Nanobody design against an Hpt domain-containing protein from Sharpea

Target sequence: MKREDCILHGINYDDGVHRVVDNEELYQHFLKIFPQDPSYYELVNALASKKAEEAFQAAHKLKGVAANLSLDALYKPVCILVEELRRHDLSHIDQSFPPVKKAYVDIVDFITHSS

Starting nanobody, numbered sequentially along the chain: QVQLVESGGGLVQAGDSLRLSCAASGRPLSEYNVGWFRQALGKEREFVAVILYIGGFTYYTDSVKGRFTISRDNAKNTVYLQMNSLKPEDTAVYYCARWEPGNLLAPLRLSEIDYWGQGTQVTVSS

The predicted pose of the binder on its target:
Amino acid sequence: MKREDCILHGINYDDGVHRVVDNEELYQHFLKIFPQDPSYYELVNALASKKAEEAFQAAHKLKGVAANLSLDALYKPVCILVEELRRHDLSHIDQSFPPVKKAYVDIVDFITHSS
Amino acid sequence: QVQLVESGGGLVQAGDSLRLSCAASGRPLSEYNVGWFRQALGKEREFVAVILYIGGFTYYTDSVKGRFTISRDNAKNTVYLQMNSLKPEDTAVYYCARWEPGNLLAPLRLSEIDYWGQGTQVTVSS
Repeated sequence: MKREDCILHGINYDDGVHRVVDNEELYQHFLKIFPQDPSYYELVNALASKKAEEAFQAAHKLKGVAANLSLDALYKPVCILVEELRRHDLSHIDQSFPPVKKAYVDIVDFITHSS
Repeated sequence: QVQLVESGGGLVQAGDSLRLSCAASGRPLSEYNVGWFRQALGKEREFVAVILYIGGFTYYTDSVKGRFTISRDNAKNTVYLQMNSLKPEDTAVYYCARWEPGNLLAPLRLSEIDYWGQGTQVTVSS
């Protein structure tokens, strides 16, 4: 994956490489395994079932992975969703979830088609 | 509630093999990142091998690549470190550890490790 293409898809490439102590090969490898992380689909399933605690746990995991990999476009909207779910507040999901979905799908599609 | 118990350490000759085991109680280790770390006398603790919760992805510190293999047996809730071609420089206390799945970078920042085992001594004589 090229650095410039990552940046266009909301991946803070330089910060990501820095977080792995400048091991660019390791960072690329972490990006390639991100689509295998189950947290997004766990979140979708929990929201569909209105299971607020399960949704919170899934969103919190997704936030952690997004932070570790510097997936800024995903990290920002998932932070908002996590704080609502921490309170078990499902009343704003129609506003707070679509940005998470869009960012996740965009990043996963990019990673999947770049290998 | 969470307990990590290492076993399999001992005194061996250079070139020998050992297999370390890390057995866990509580939640399945497959839900966590798990790693082996070591601390030689007078040195800081360092990561050796990691198996991530994502797809069983593994990675190793450079000095052990090709000689050590981390693996997981989910039925036994156990993680192994197969150590081949042991060198005197591998002498250390070996620790099993686990940490939250969302923290892929914890081996680079030991303070982010959630649970440590008690350690098992490995001594490699020349």

The structures were all modeled, so every effect on binding described here is a prediction and not a measurement.

Round 1. Y59R was predicted to make the binder less potent than the baseline, at this point the starting design. Tyr59, in CDR2, had packed against the target's Phe30, and with arginine there the complex could not be modeled with confidence. Exchanging an aromatic ring for a flexible, charged chain probably left Phe30 without a suitable partner.

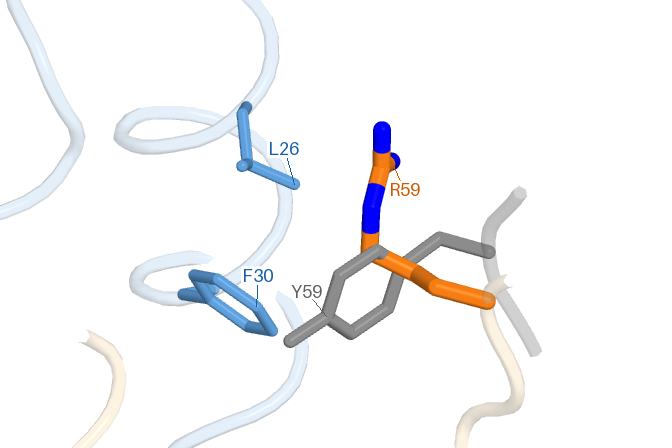
Y59R near the target's Leu26 and Phe30, with the old side chain in gray, the new one in orange and target residues in blue. Here and below, any dashes link polar atoms that lie close in one sampled model; the text goes by what most predictions agree on, which may be fewer bonds.

Round 2. With L104N applied, binding was presumably reduced. Leu104, in CDR3, had leaned on the target's Leu69 while its backbone hydrogen-bonded to Asn68. The variant had no reliable binding mode. Asparagine is close to leucine in size, so the likely difficulty was a polar amide on a greasy surface.

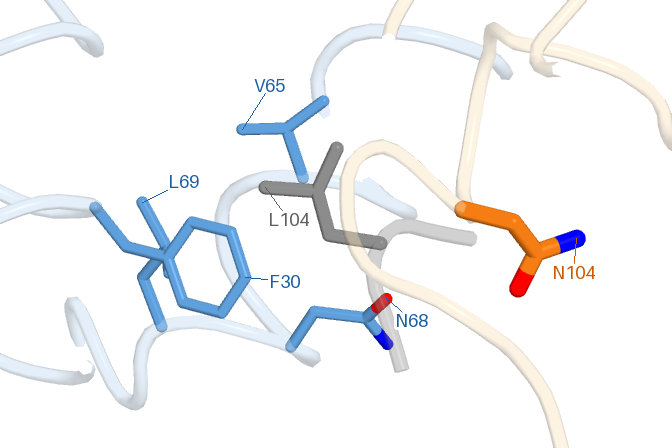
L104N laid onto the earlier design's pose, with the target's Phe30, Val65, Asn68 and Leu69.

Round 3. Y59F likely gave a poorer binder than the baseline. Phenylalanine retained the ring that had met the target's Phe30, yet no convincing complex emerged. This suggested that the hydroxyl mattered too, although Tyr59 made no hydrogen bond to the target that would explain it.

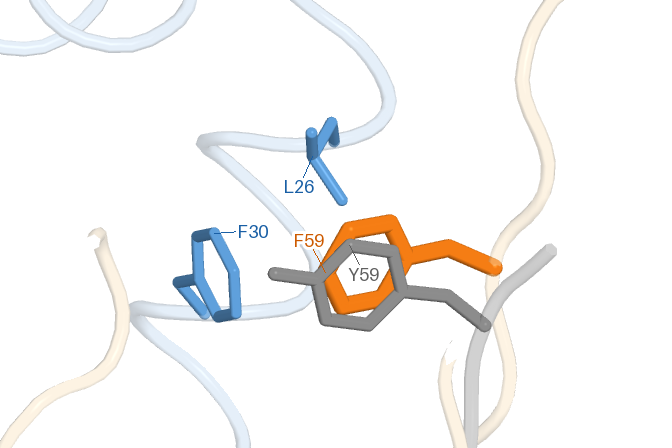
Y59F beside the target's Leu26 and Phe30.

Round 4. N103T lowered the predicted potency. Asn103, in CDR3, had only grazed the target's Asn68, and the variant's placement was uncertain. So light a contact hardly accounted for the loss. Threonine branches close to the backbone and may have disturbed the shape of the loop.

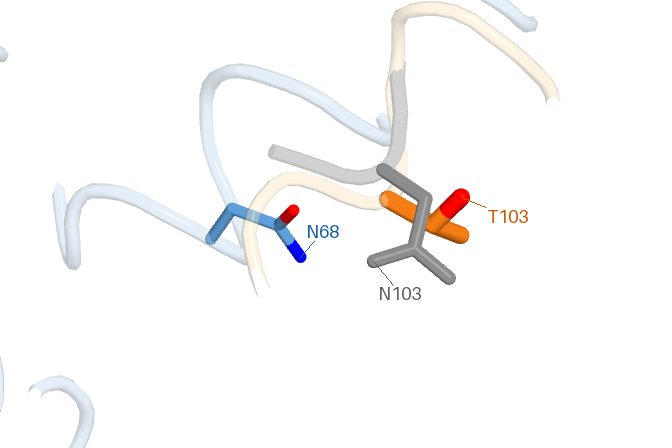
N103T superimposed on the earlier design's pose, next to the target's Asn68.

Round 5. With F57Y, binding was expected to weaken. Phe57, in CDR2, had rested against the target's His29, Phe30 and Ile33, whereas the tyrosine variant could not be docked convincingly. In this arrangement, the largely hydrophobic patch may have had no easy place for an added hydroxyl.

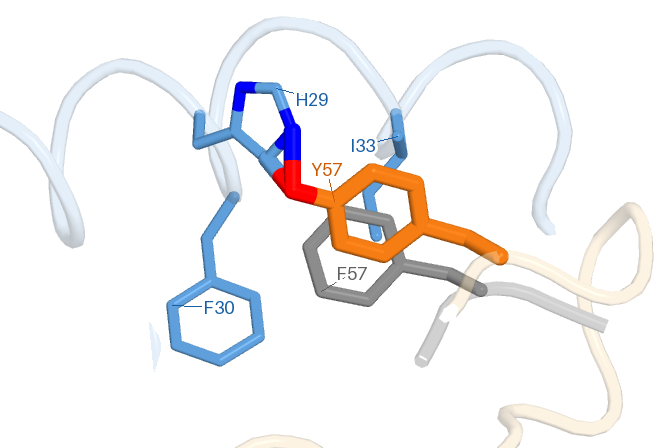
F57Y with the target's His29, Phe30 and Ile33.

Round 6. Y53A likely left the binder weaker than the baseline. Tyr53, in CDR2, had hydrogen-bonded to the target's Asp37 and packed on Pro38. No dependable pose was found with alanine, whose methyl group could presumably replace neither the ring nor the hydroxyl.

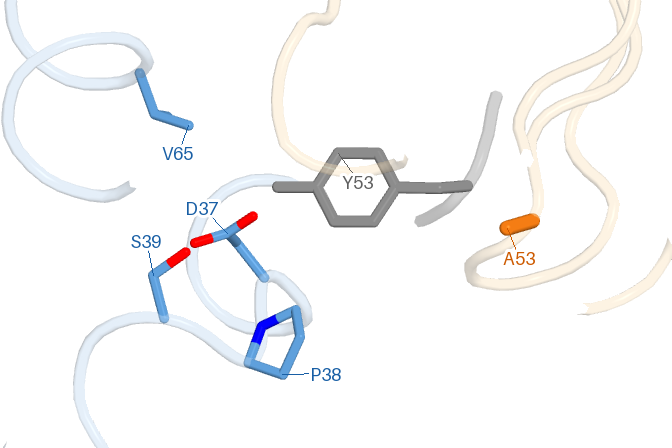
Y53A with the target's Asp37, Pro38, Ser39 and Val65.

Round 7. L104V was predicted to cost potency. The original leucine had reached the target's Leu69, but the valine variant did not settle into a credible complex. Valine is hydrophobic but a carbon shorter, so this position seemed to require reach as well as nonpolar character.

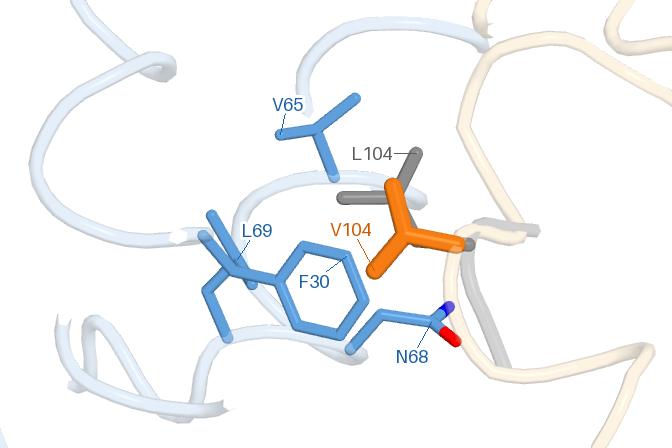
L104V facing the target's Phe30, Val65, Asn68 and Leu69.

Round 8. With Y59R and R109W applied together, binding was presumably reduced. Tryptophan removed a positive charge in CDR3 that had sat close to the target's Arg19, a potential repulsion, but the binder also gave up the tyrosine that packed on Phe30. The resulting pose was unreliable. Since Y59R had already scored poorly alone, the effect of R109W could not be separated out.

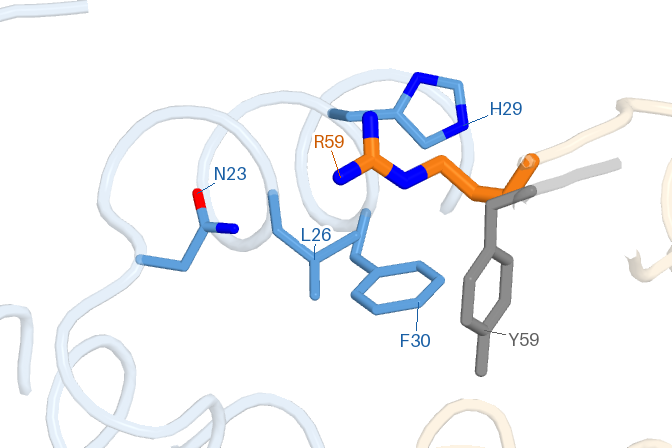
Y59R, one of the paired mutations, with the target's Asn23, Leu26, His29 and Phe30.

Round 9. G55E with L104I likely produced a better binder, and the pair was carried forward as the new baseline. Ile104 kept the backbone hydrogen bond to the target's Asn68 and the contact with Leu69, and also packed on Phe30, Val65 and Asn68. In CDR2, Gly55 had just brushed the target's Gln36, and Glu55 made no lasting contact. Elsewhere, the binder's Tyr53 gained a hydrogen bond to Ser39 and its Leu105 picked up Val20, while its Leu52 and Ile54 stopped packing on Phe30 and Ile33, respectively. The binder appeared to have reseated itself. Fuller hydrophobic packing was a plausible cause of the gain, but neither mutation could be credited alone.

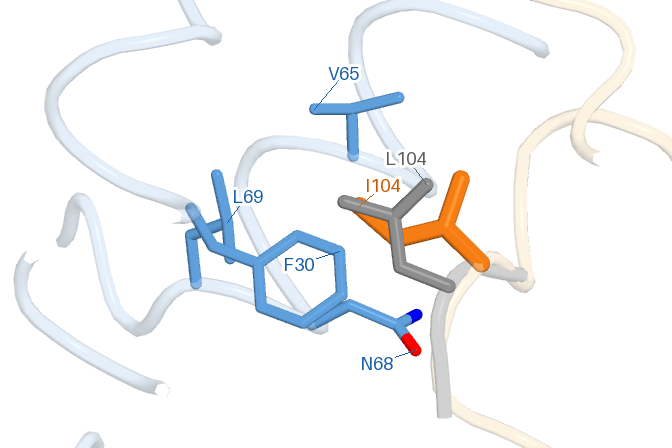
L104I among the target's Phe30, Val65, Asn68 and Leu69.

Round 10. G102F with L108Y was predicted to make the binder far less potent than the baseline. Gly102 had formed a backbone-to-backbone hydrogen bond with the target's Val65, and Leu108 had packed on Val20. Both CDR3 positions became bulkier, and no trustworthy pose remained. Crowding was a reasonable guess, though this pair could not show which site was responsible.

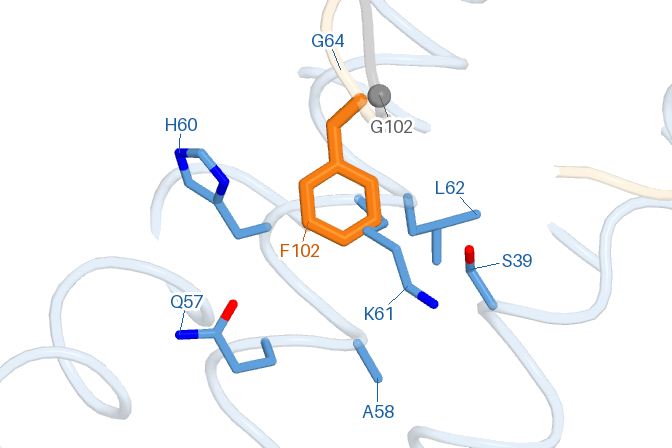
G102F laid onto the earlier design's pose, with the target's Ser39, Gln57, Ala58, His60, Lys61, Leu62 and Gly64.

Round 11. With G102F alone, binding was presumably much reduced. The complex again could not be placed with confidence, so this mutation was sufficient for a large loss without L108Y. Having no side chain, Gly102 probably let the loop approach the target helix closely enough to bond with the backbone of Val65, and a phenyl ring would obstruct that approach.

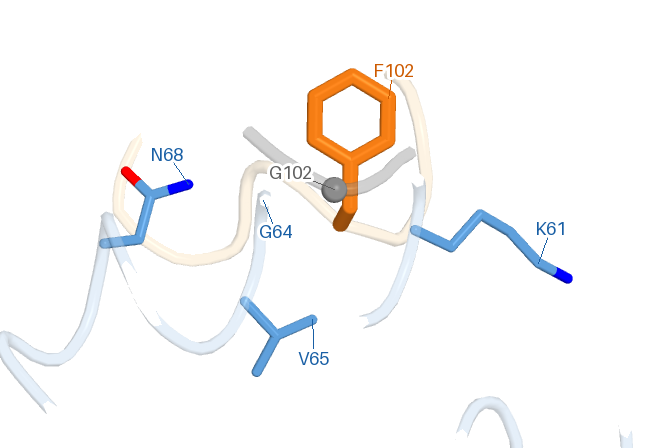
G102F against the target's Lys61, Gly64, Val65 and Asn68.

Round 12. I104L with R109N was likely on par with the baseline, which was retained. The restored Leu104 still packed on the target's Phe30, Val65 and Leu69 and kept its backbone bond to Asn68, losing only the packing against that residue. Arg109 had by then been merely skimming the target's His18 and Arg19, and Asn109 made no persistent contact. Unless the two mutations offset each other, leucine served about as well as isoleucine here, which cautioned against attributing round 9 to isoleucine alone.

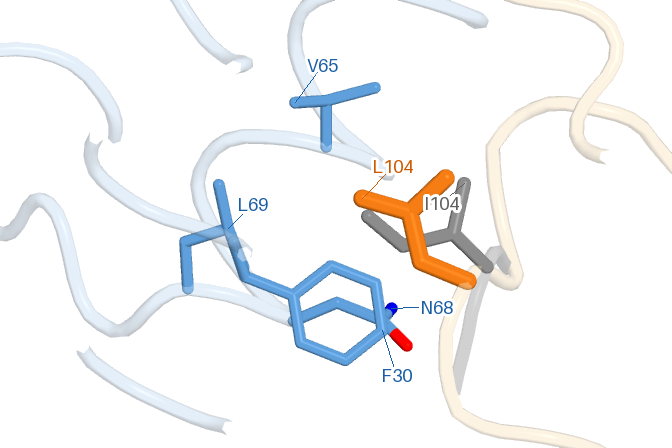
I104L with the target's Phe30, Val65, Asn68 and Leu69.

Round 13. Y59M reduced the modeled potency relative to the baseline. Methionine still packed on the target's Phe30, as tyrosine had, so simply touching that residue seemed insufficient. With arginine and phenylalanine also predicted to be weaker, the position appeared to favor tyrosine's combination of a rigid ring and a polar tip.

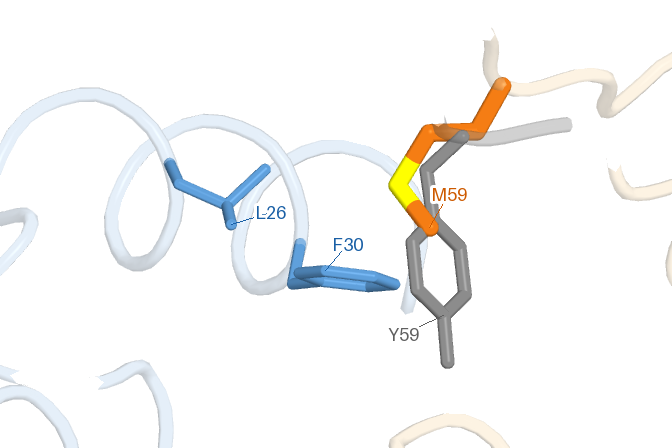
Y59M alongside the target's Leu26 and Phe30.

Round 14. With L52F applied, binding was expected to fall sharply. Leu52, in CDR2, was only in glancing contact with the target's Phe30, and the larger side chain left the binder without a well-defined pose. The ring may have crowded Phe30 or the binder's own loops, since a light contact does not necessarily mean spare room.

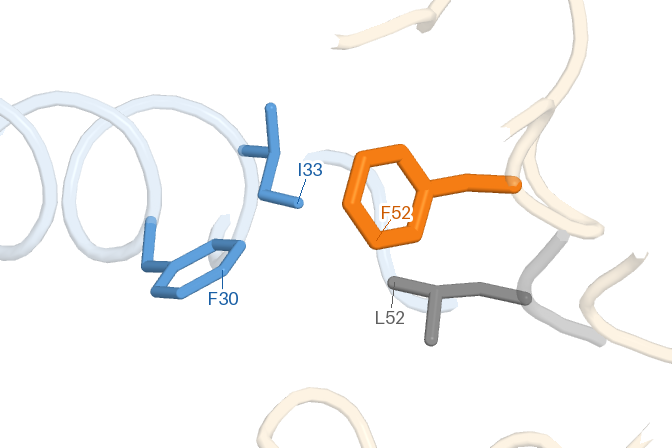
L52F near the target's Phe30 and Ile33.

Round 15. G102F with R109Y likely gave a much poorer binder than the baseline. The glycine that bonded to the target's Val65 was again replaced, along with an arginine that hardly touched His18 and Arg19, and the modeled complex was not dependable. G102F could account for the loss by itself, and tyrosine at 109 evidently did not rescue it.

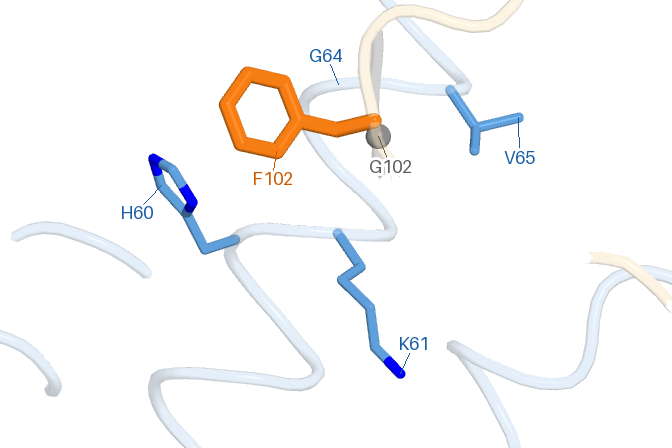
G102F with the target's His60, Lys61, Gly64 and Val65.

Round 16. L105F was predicted to render the binder far less potent. Leu105, in CDR3, had nestled among the target's Arg19, Val20, Phe30 and Asn68, with a backbone hydrogen bond to Asn68. No secure pose was obtained with phenylalanine. The site was probably too snug for a broad, flat ring, and displacing the loop would have put the backbone bond at risk as well.

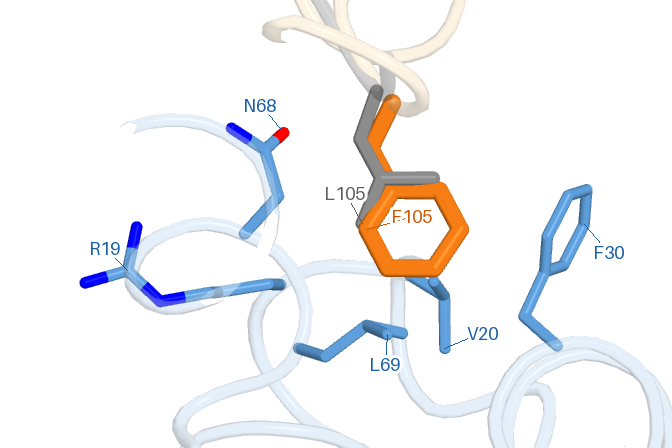
L105F among the target's Arg19, Val20, Phe30, Asn68 and Leu69.

Round 17. With F57Y applied to the current baseline, binding was presumably maintained, and the mutation was not adopted. Both phenylalanine and tyrosine packed on the target's Ile33 and Gln36. In round 5 the same mutation had been unfavorable, but the ring then lay against His29 and Phe30 as well as Ile33. Its new position beside a polar glutamine may have made the hydroxyl easier to accommodate.

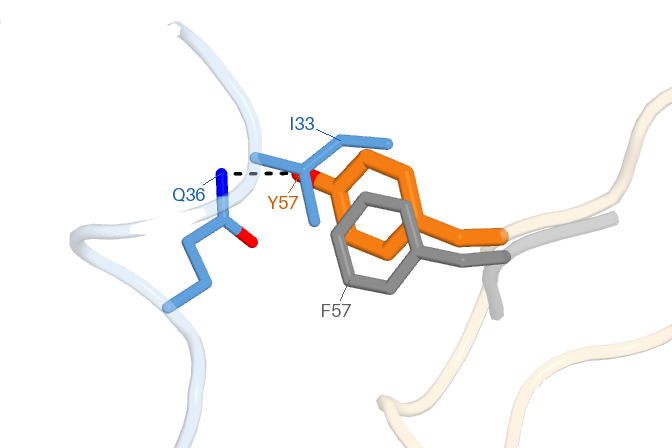
F57Y beside the target's Ile33 and Gln36.

Round 18. S111D likely gave a far better binder than the baseline and was kept. Neither serine nor aspartate at this CDR3 position made a steady contact with the target, so direct contacts did not explain the gain. The added negative charge might have steadied the loop, or tempered the repulsion between the binder's nearby Arg109 and the target's Arg19, but both ideas remained conjecture.

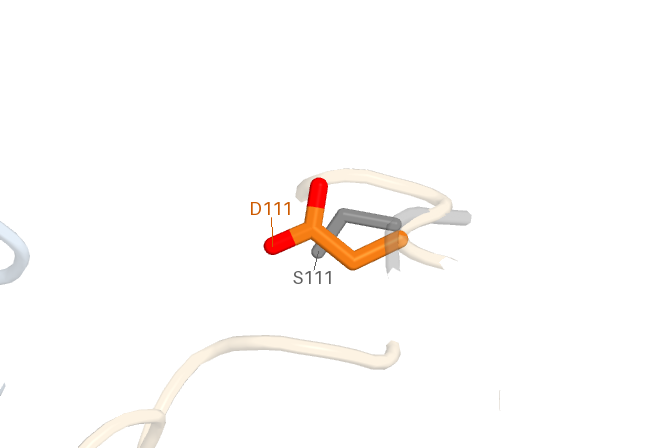
S111D, with no target residue close enough to be drawn.

The best design overall carried G55E, L104I and S111D. It was predicted to bind far better than the starting nanobody, with moderate confidence in the modeled interface.

Final sequence: QVQLVESGGGLVQAGDSLRLSCAASGRPLSEYNVGWFRQALGKEREFVAVILYIEGFTYYTDSVKGRFTISRDNAKNTVYLQMNSLKPEDTAVYYCARWEPGNILAPLRLDEIDYWGQGTQVTVSS

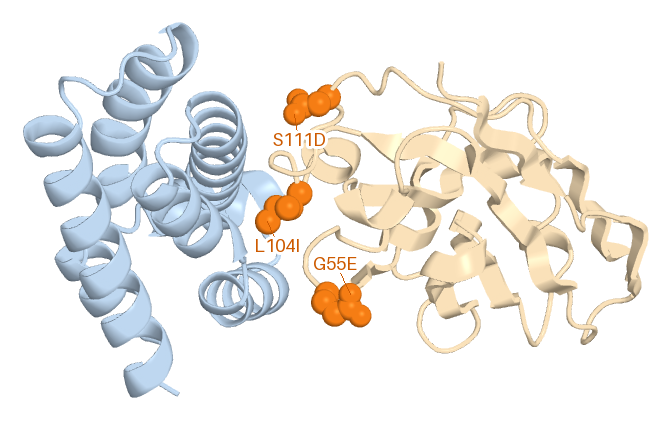
The whole final complex, with the target in pale blue, the binder in pale orange and the side chains that differ from the start as orange spheres.

For this target, the predictions favored a closely fitted CDR3 on a mostly helical, hydrophobic surface. The binder needed glycine at 102 for the backbone bond to Val65, and a leucine-sized aliphatic residue at 104, isoleucine or apparently leucine, to cover Phe30, Val65 and Leu69. Leucine was preferred at 105, against Val20 and Phe30, and the backbones of both 104 and 105 bonded to the target's Asn68. Asparagine was favored over threonine at 103 and also bonded to Asn68 in the final model. The binder's Pro101 on Lys61 and Leu108 on Val20 and Val21 completed this surface, though neither was varied alone.

In CDR2, the models favored tyrosine at 53, bonding to the target's Asp37 and Ser39 and packing on Pro38 and Lys61, and tyrosine at 59 against Phe30. An aromatic residue at 57 covered the target's Ile33 and Gln36, with phenylalanine the safer choice across both settings, while the binder's Ile54 lay on Gln36 and Asp37. Outside the contact surface, aspartate at 111 was strongly favored, whereas the separate value of Glu55 remained unknown. The predictions argued most strongly against phenylalanine at 52, 102 or 105, and also against a shorter or polar side chain at 104, alanine at 53, and every replacement tried for Tyr59.